Researcher: The target is L-dopachrome isomerase from Hexapoda: MPHFRIETNLPRTKVPQDFVSKAIPVLAKALGKPEQYCVVSVVPDLLMSFGGSTEPCAIANLMSIGSLGVEQNKKHAKVLFELVEKELGVPSDRMYITFQDEPTGNVGFKGTTFHAIFG

The starting nanobody, numbered sequentially like the target, is: DVQLVESGGGLVQPGGSLRLSCAASGRTSSIKMYGWFRQAPGKEREFVVAIVKDFTIYDAVSLEGRFTISRDNAKNTVYLQINSLRPEDTAVYYCASTTKSRILSIIRPSEYDYWGQGTLVTVSS

Modelled complex:
């Protein structure tokens, strides 16, 4: 159910081919969700400025059905900022992560919503 | 005020199969999800598989296809079929359930309100 989406001005050639597969177990462990329901995506080659600088930067979103909250997000941020800086080279002070907690009725899967599955 | 009782554990040879049962009683209509966990000696409890209505939730342990969960709503019973047993499958297997209206961290034991006492599966070497 979780989706970690990263938008960045990094050129595609600077995004490791295996980044999305490496990120899956990190995301799953952080949220307590099975890996097979986790999605990671990267949108590179964007026109982007952070604070007036076009040095490497990013904006990311973590959507999840639950496993988000004020204290939980602090732990998620620590893990995800470290992952992105290590693997993509975007410094933690040049990226934002937004956290989007969705009810089961707002996330579709297999031609229905997770509300039909989880309530 | 839900009670869970596991059964079906025992000693098996490598490559064998077992079917574990989890009989639920009490306020079973409030149960949102059943899960199976296992705990090998000296290790943390780990998630195996869960079921919500007819939807099965797999993870690393169960993704190989050796573990199949099913339920019989008429008997308020959930089953775990374990095939191609290996010595590393030796553990106490726990049935768990939650009545939470919102299921958050499915693979974490802390998300489950009710637990059985466990049934021991021993795979001989």
């Amino acid at each position: 159910m979780p989706h970690f989406r990263i938008e960045t001005n990094l050129p595609r050639t600077k995004v490791p081919q295996d980044f999305v597969s490496k990120a899956i177990p990190v995301l799953a462990k952080a949220l307590g969700k099975p890996e097979q329901y986790c999605v990671v995506s990267v949108v590179p080659d964007l026109l982007m400025s952070f604070g007036g600088s076009t040095e490497p930067c990013a904006i990311a979103n973590l959507m999840s059905i639950g496993s988000l909250g004020v204290e939980q997000n602090k732990k998620h941020a620590k893990v995800l900022f470290e992952l992105v800086e290590k693997e993509l080279g975007v410094p933690s002070d040049r990226m934002y992560i937004t956290f989007q907690d969705e009810p089961t009725g707002n996330v579709g899967f297999k031609g229905t919503t997770f509300h039909a599955i989880f309530g | 005020d839900v009670q869970l009782v596991e059964s079906g554990g025992g000693l098996v040879q490598p490559g064998g199969s077992l079917r574990l049962s989890c009989a639920a009683s009490g306020r079973t209509s409030s149960i949102k999800m059943y899960g199976w966990f296992r705990q090998a000696p000296g290790k943390e409890r780990e998630f195996v598989v869960a079921i919500v209505k007819d939807f099965t939730i797999y993870d690393a342990v169960s993704l190989e296809g050796r573990f199949t969960i099913s339920r019989d709503n008429a008997k308020n019973t959930v089953y775990l079929q374990i095939n191609s047993l290996r010595p590393e499958d030796t553990a106490v297997y726990y049935c768990a359930s939650t009545t939470k209206s919102r299921i958050l961290s499915i693979i974490r034991p802390s998300e489950y309100d009710y637990w059985g006492q466990g049934t021991l599966v021993t795979v001989s070497s």

Modeller: All structures and binding outcomes here come from prediction, not measurement.

Researcher: What does S101R+I107T+R108F in the binder's CDR3 do?

Modeller: Predicted affinity is higher, and this becomes the working design. T107 keeps isoleucine's backbone hydrogen bond to target G32 and its contact with G32, K33 and P34, and adds a hydrogen bond to the G32 backbone, presumably through its hydroxyl. F108 still lies against G32 but gives up arginine's bonds to the target's K29 and A30 backbone. S101 only grazed target F118, and R101 has no lasting partner. The hydroxyl may help, but no substitution is isolated.

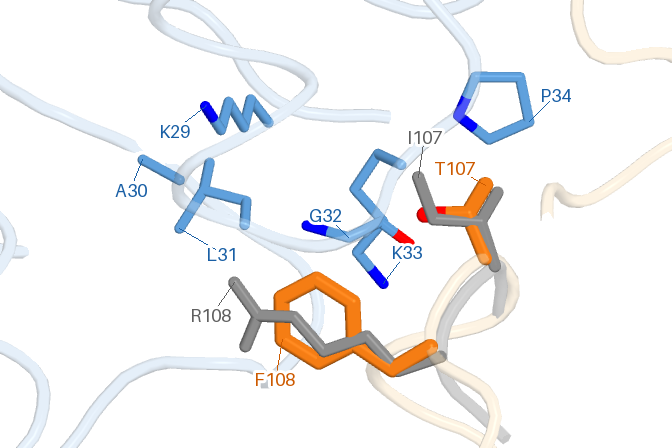
I107T and R108F beside target K29 to P34, with old side chains gray, new ones orange and target residues blue. The close-ups each come from a single predicted structure, whose polar contacts are dashed; the text goes by what most predictions agree on, which may be fewer bonds.

Researcher: And K53R+F108M, in CDR2 and CDR3?

Modeller: Computed binding drops sharply. Binder K53 only brushed target A116 and I117, while F108 rested on G32. A flat ring may cover that glycine better than flexible methionine, but the mutant has no reliable placement, so its contacts are unknown.

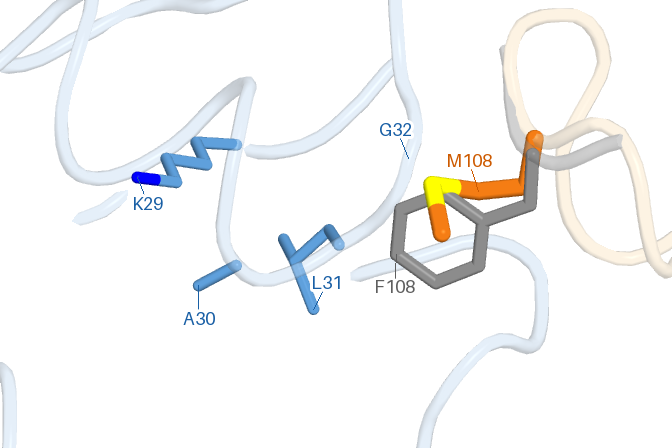
F108M near target K29 to G32, overlaid on the working design's pose.

Researcher: What about F55M+Y58F in CDR2, plus T107V?

Modeller: It comes out far behind in the prediction, with no dependable binding mode. Binder F55 sat against target Y37, F109 and I117, a hydrophobic patch that plausibly favors a ring. Valine removes the hydroxyl of T107, and phenylalanine that of Y58, although Y58 bonded to target Q36 through its backbone.

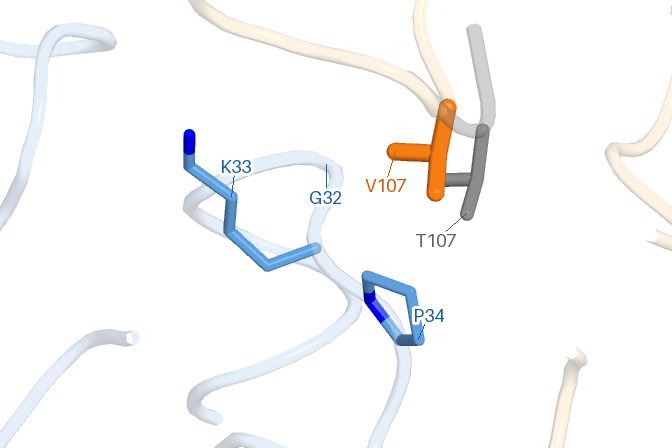
T107V beside target G32, K33 and P34.

Researcher: How does V52F+T56R+S105E fare, across the same loops?

Modeller: Predicted affinity is much lower, and the docking is uncertain. Binder V52 touched target F118, T56 made a backbone hydrogen bond to Y37, and S105 bonded to S67 and the L31 backbone. Each replacement is larger, so crowding is possible.

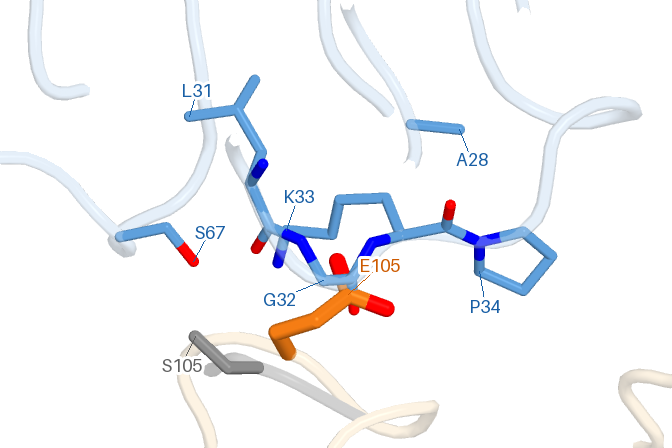
S105E near target L31, G32 and S67, overlaid on the working design's pose.

Researcher: Next is F55L+I57E+D59E, all in CDR2.

Modeller: That is predicted to destabilize the complex greatly, leaving no trustworthy pose. Binder I57 lay against target P34, Y37 and F118, where a carboxylate would probably be costly to bury. F55 also loses its ring, while D59 had only skimmed target P34 to Q36.

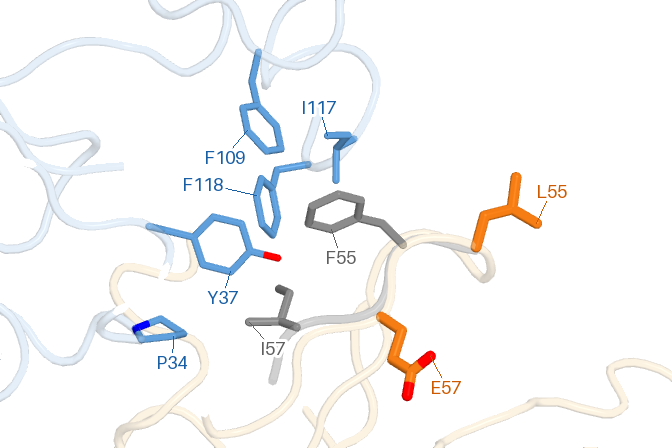
F55L and I57E near target Y37, F109 and F118, overlaid on the working design's pose.

Researcher: What if F55L goes with CDR3 changes, as F55L+L104Q+T107D?

Modeller: Computed binding falls a long way here too. Binder L104 covered target G66, with backbone bonds to K33 and S67. Glutamine makes that position polar, and aspartate puts a charge where T107 met the G32 backbone. Either could add to the loss of the F55 ring, but the placement is too uncertain to tell.

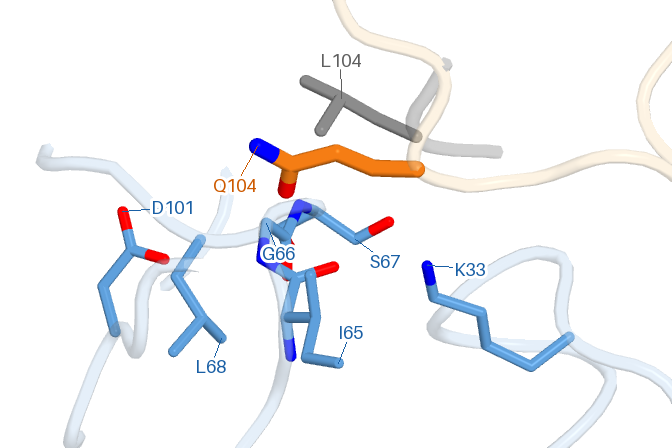
L104Q near target K33, G66 and S67, overlaid on the working design's pose.

Researcher: And K32Y+K53R, in CDR1 and CDR2?

Modeller: The pair lands far behind in the prediction, without a settled pose. Binder K32 had no consistent contact and K53 only a faint one with target A116 and I117, so the old contacts don't explain the drop.

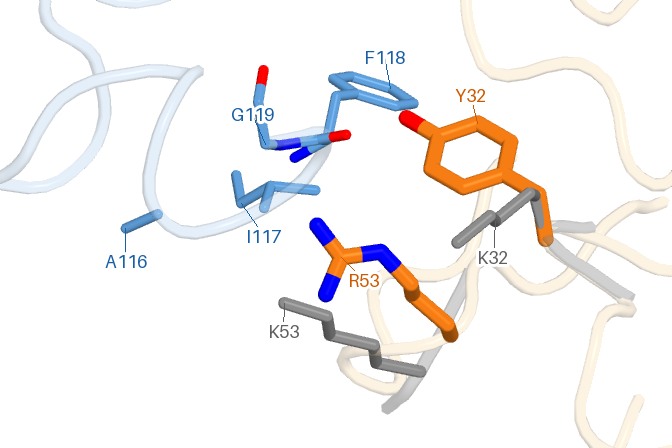
K32Y and K53R near target A116 to G119, overlaid on the working design's pose.

Researcher: What happens with R102P+I103S+F108Y in CDR3?

Modeller: Predicted affinity is about the same, so the working design stays. Proline removes binder R102's salt bridge to target D101, and position 103 has no stable contact before or after. Y108 stays on target G32 and adds hydrogen bonds to the K29 and A30 backbone. Elsewhere, binder L104 gains target I65 and F55 loses target F109. These shifts may cancel, or may each matter little.

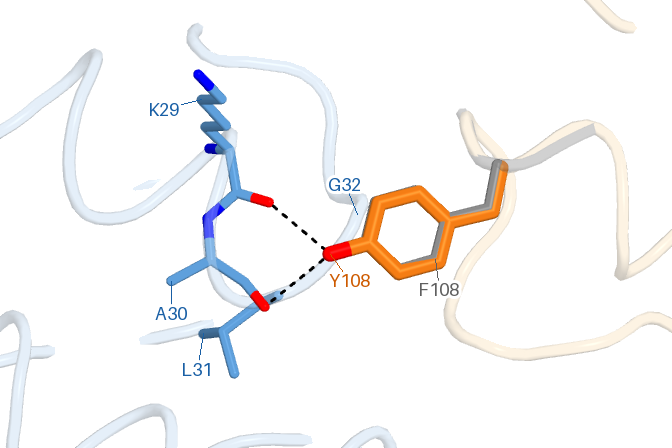
F108Y beside target K29 to G32.

Researcher: How about F55W+R102P+F108L?

Modeller: Computed binding goes down steeply, and no convincing pose emerges. R102P was tolerated in the previous mutant, so suspicion falls on the others. Tryptophan may be too bulky for F55's place by target Y37 and I117, and leucine takes the ring off target G32.

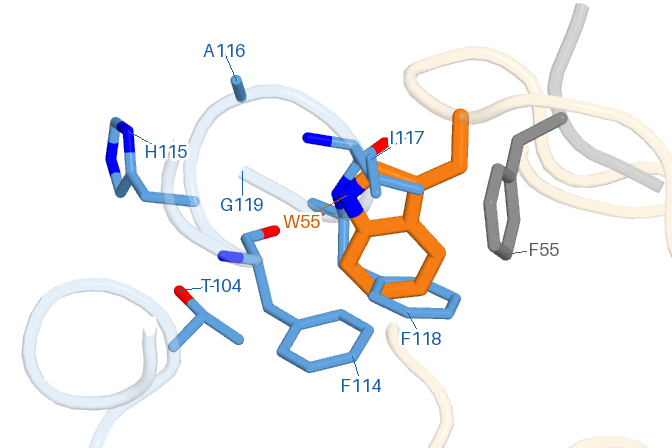
F55W near target F114 to G119, overlaid on the working design's pose.

Researcher: And R102F+S105E+T107I, within CDR3?

Modeller: Predicted affinity is lower. Binder F102 trades the salt bridge with target D101 for contact with F118. E105 touches target G32 and bonds to Q72, but loses serine's bonds to L31 and S67. I107 keeps its backbone bond to G32 and lacks threonine's extra one. The new contacts apparently don't repay the lost ones.

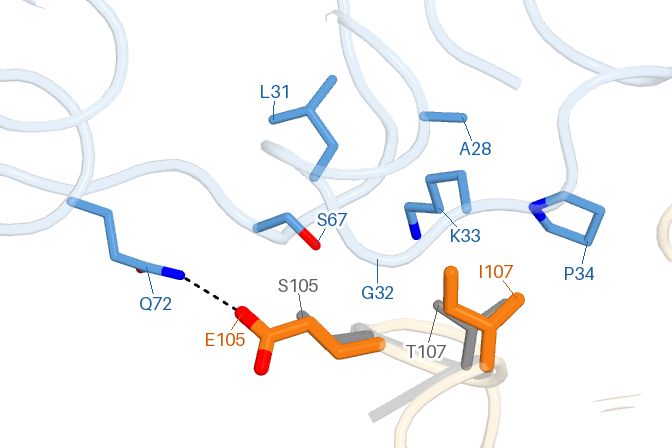
S105E and T107I beside target L31 to P34, S67 and Q72.

Researcher: What does I57M+L104Y do, in CDR2 and CDR3?

Modeller: It comes out ahead in the prediction and becomes the working design. Binder Y104 spreads over target I65, G66 and S67, where leucine covered only G66, keeping the backbone bond to K33 but not to S67. M57 holds target Y37 and F118 and releases P34. Binder I106 shifts from F118 to P34, and R102's salt bridge disappears, so that bridge seems dispensable. The broader ring may help, though M57 could contribute too.

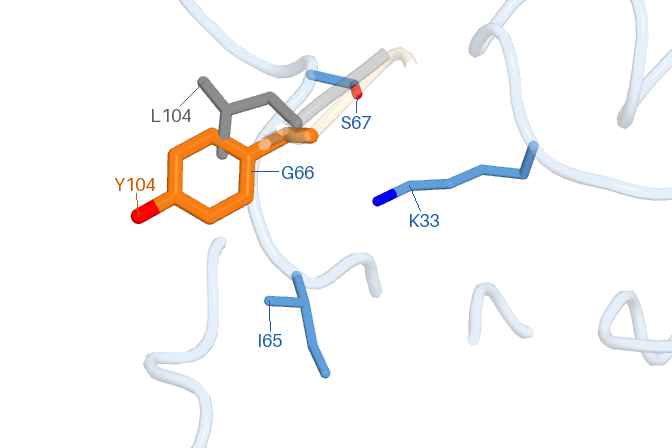
L104Y beside target K33, I65, G66 and S67.

Researcher: On that background, what about V52W+S105W?

Modeller: These are predicted to destabilize the complex severely, and the nanobody can't be placed reliably. Binder V52 nestled against target F118, and S105 bonded to L31 and S67. Tryptophan probably needs more room than one or both sites offer.

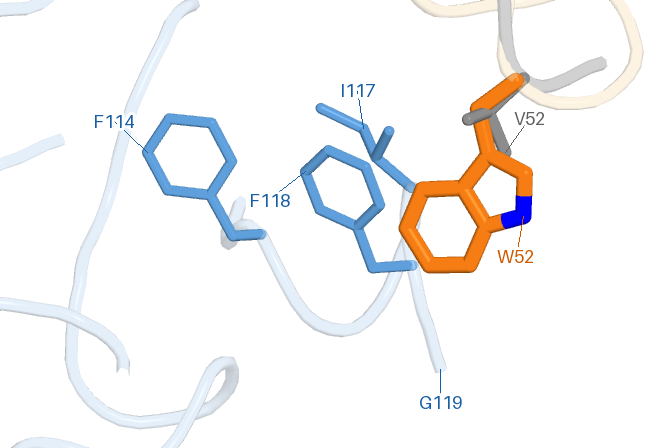
V52W near target F114, I117 and F118, overlaid on the working design's pose.

Researcher: And T56S+D59S+F108L?

Modeller: Computed binding is far lower, with the pose unresolved. Binder T56 and D59 bonded to target Y37 and E35 through their backbones, which serine could also do. Losing the F108 ring over target G32 is a candidate cause, as is a looser CDR2.

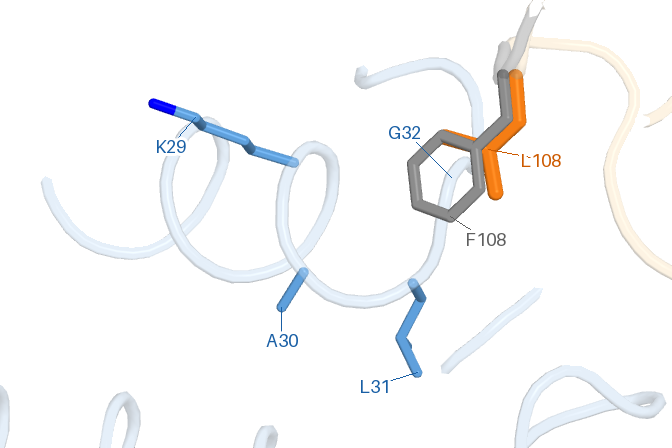
F108L near target K29 to G32, overlaid on the working design's pose.

Researcher: How does Y58F+S105H+I106N compare?

Modeller: It falls far behind in the prediction and has no credible placement. Histidine adds bulk where binder S105 met target L31 and S67. Asparagine puts a polar group where I106 leaned on P34 and bonded backbone to backbone with G32. Y58F needn't break the backbone bond to target Q36, but it can't be cleared.

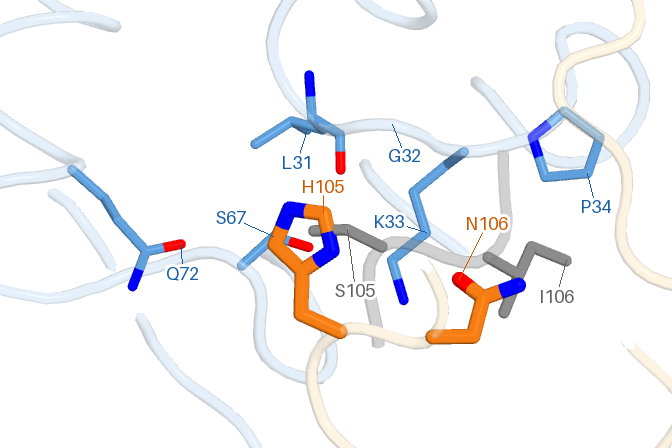
S105H and I106N beside target L31 to P34 and S67.

Researcher: What about F55I+D59G+T107W?

Modeller: Predicted affinity is much lower, and the new contacts can't be trusted. Binder F55 was touching target Y37, F109, F114 and I117, a span isoleucine may not cover. Glycine could loosen the backbone that bonded to target E35, and tryptophan may crowd T107's seat along G32 to P34.

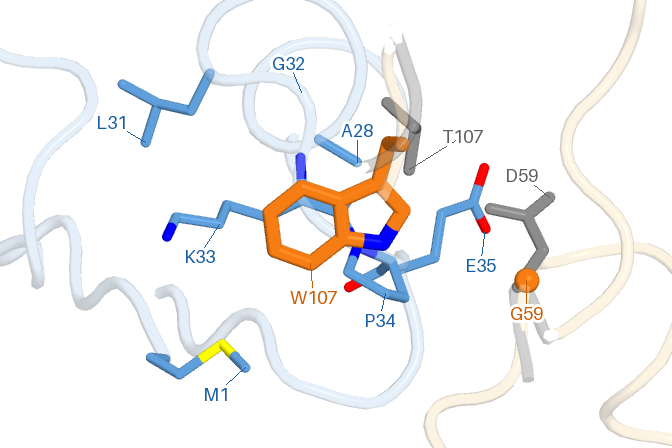
D59G and T107W near target G32 to E35, overlaid on the working design's pose.

Researcher: And K32Y+K53R+S105G, across all three CDRs?

Modeller: Computed binding goes up, making this the working design. Binder R53 bonds to the target's A116 backbone and lies along F118 and G119, where lysine hardly engaged. Y32 just reaches F118. G105 gives up serine's hydrogen bonds, but binder I103 gains F118 and a backbone bond to K33, while Y104 regains its bond to S67 and leaves I65. Glycine may let CDR3 settle differently. K32Y+K53R did poorly before, but both S105G and I57M+L104Y are new since then, so glycine can't take sole credit.

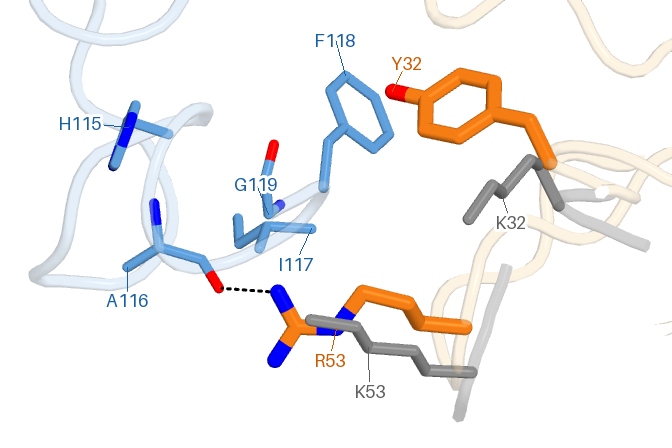
K32Y and K53R beside target H115 to G119.

Researcher: What does F55I+Y58H do in CDR2?

Modeller: It is predicted to destabilize the complex considerably. Binder I55 keeps target I117 and F118 but loses Y37, F109 and F114. H58 only grazes P34 and Q36, without tyrosine's backbone bond. Binder T56 loses its bond to Y37, and R53 its hold on A116 and G119, while I103 gains target T104. This suggests the F55 ring anchors the loop, though Y58H may share the blame.

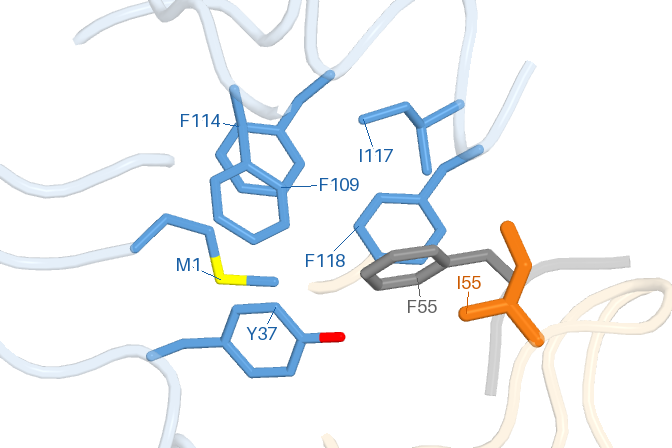
F55I beside target Y37, F109, F114, I117 and F118.

Researcher: And V52W+Y104K+T107S?

Modeller: The mutant comes out far behind in the prediction, with no clear binding mode. Tryptophan may crowd binder V52's contact with target F118. Lysine replaces the Y104 ring over G66 with a positive charge near target K33, and serine drops a methyl group from T107's site along G32 to P34.

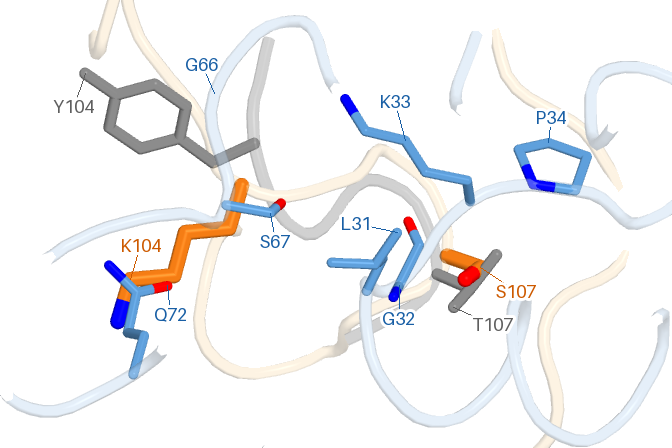
Y104K and T107S near target G32 to P34, G66 and S67, overlaid on the working design's pose.

Researcher: Which design is best overall?

Modeller: The one carrying K32Y+K53R+I57M+S101R+L104Y+S105G+I107T+R108F. Its predicted affinity is far higher than the starting nanobody's, with moderate confidence in the interface. Its sequence is: DVQLVESGGGLVQPGGSLRLSCAASGRTSSIYMYGWFRQAPGKEREFVVAIVRDFTMYDAVSLEGRFTISRDNAKNTVYLQINSLRPEDTAVYYCASTTKRRIYGITFPSEYDYWGQGTLVTVSS

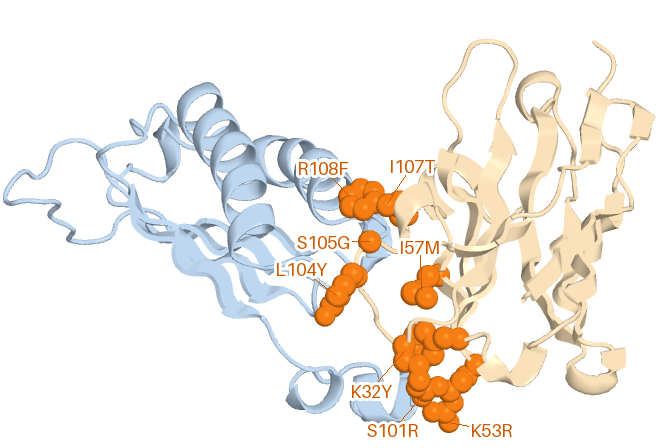
The final complex, with the target pale blue, the binder pale orange and side chains that differ from the start as orange spheres.

Researcher: What does this target want from a binder?

Modeller: The predictions favor a hydrophobic CDR2 face against the target's Y37, F109, F114, I117 and F118. That means phenylalanine at binder position 55, compact valine at 52, and methionine or isoleucine at 57. Binder T56 and Y58 add backbone bonds to target Y37 and Q36, and R53 reaches the A116 backbone, though arginine is favored only in the final combination.

In CDR3, they favor backbone hydrogen bonds from binder I103, Y104, I106 and T107 to target G32, K33 and S67. The preferred side chains are tyrosine at 104 over target G66, glycine or serine at 105, isoleucine at 106, threonine at 107, and an aromatic ring at 108 over target G32. The salt bridge from binder R102 appears optional.

They disfavor replacing F55, adding bulk at 52 or 105, putting charge at 57, 104 or 107, and removing the ring at 108. Every mutant combines substitutions, so these preferences are inferred from patterns and remain uncertain at any single position.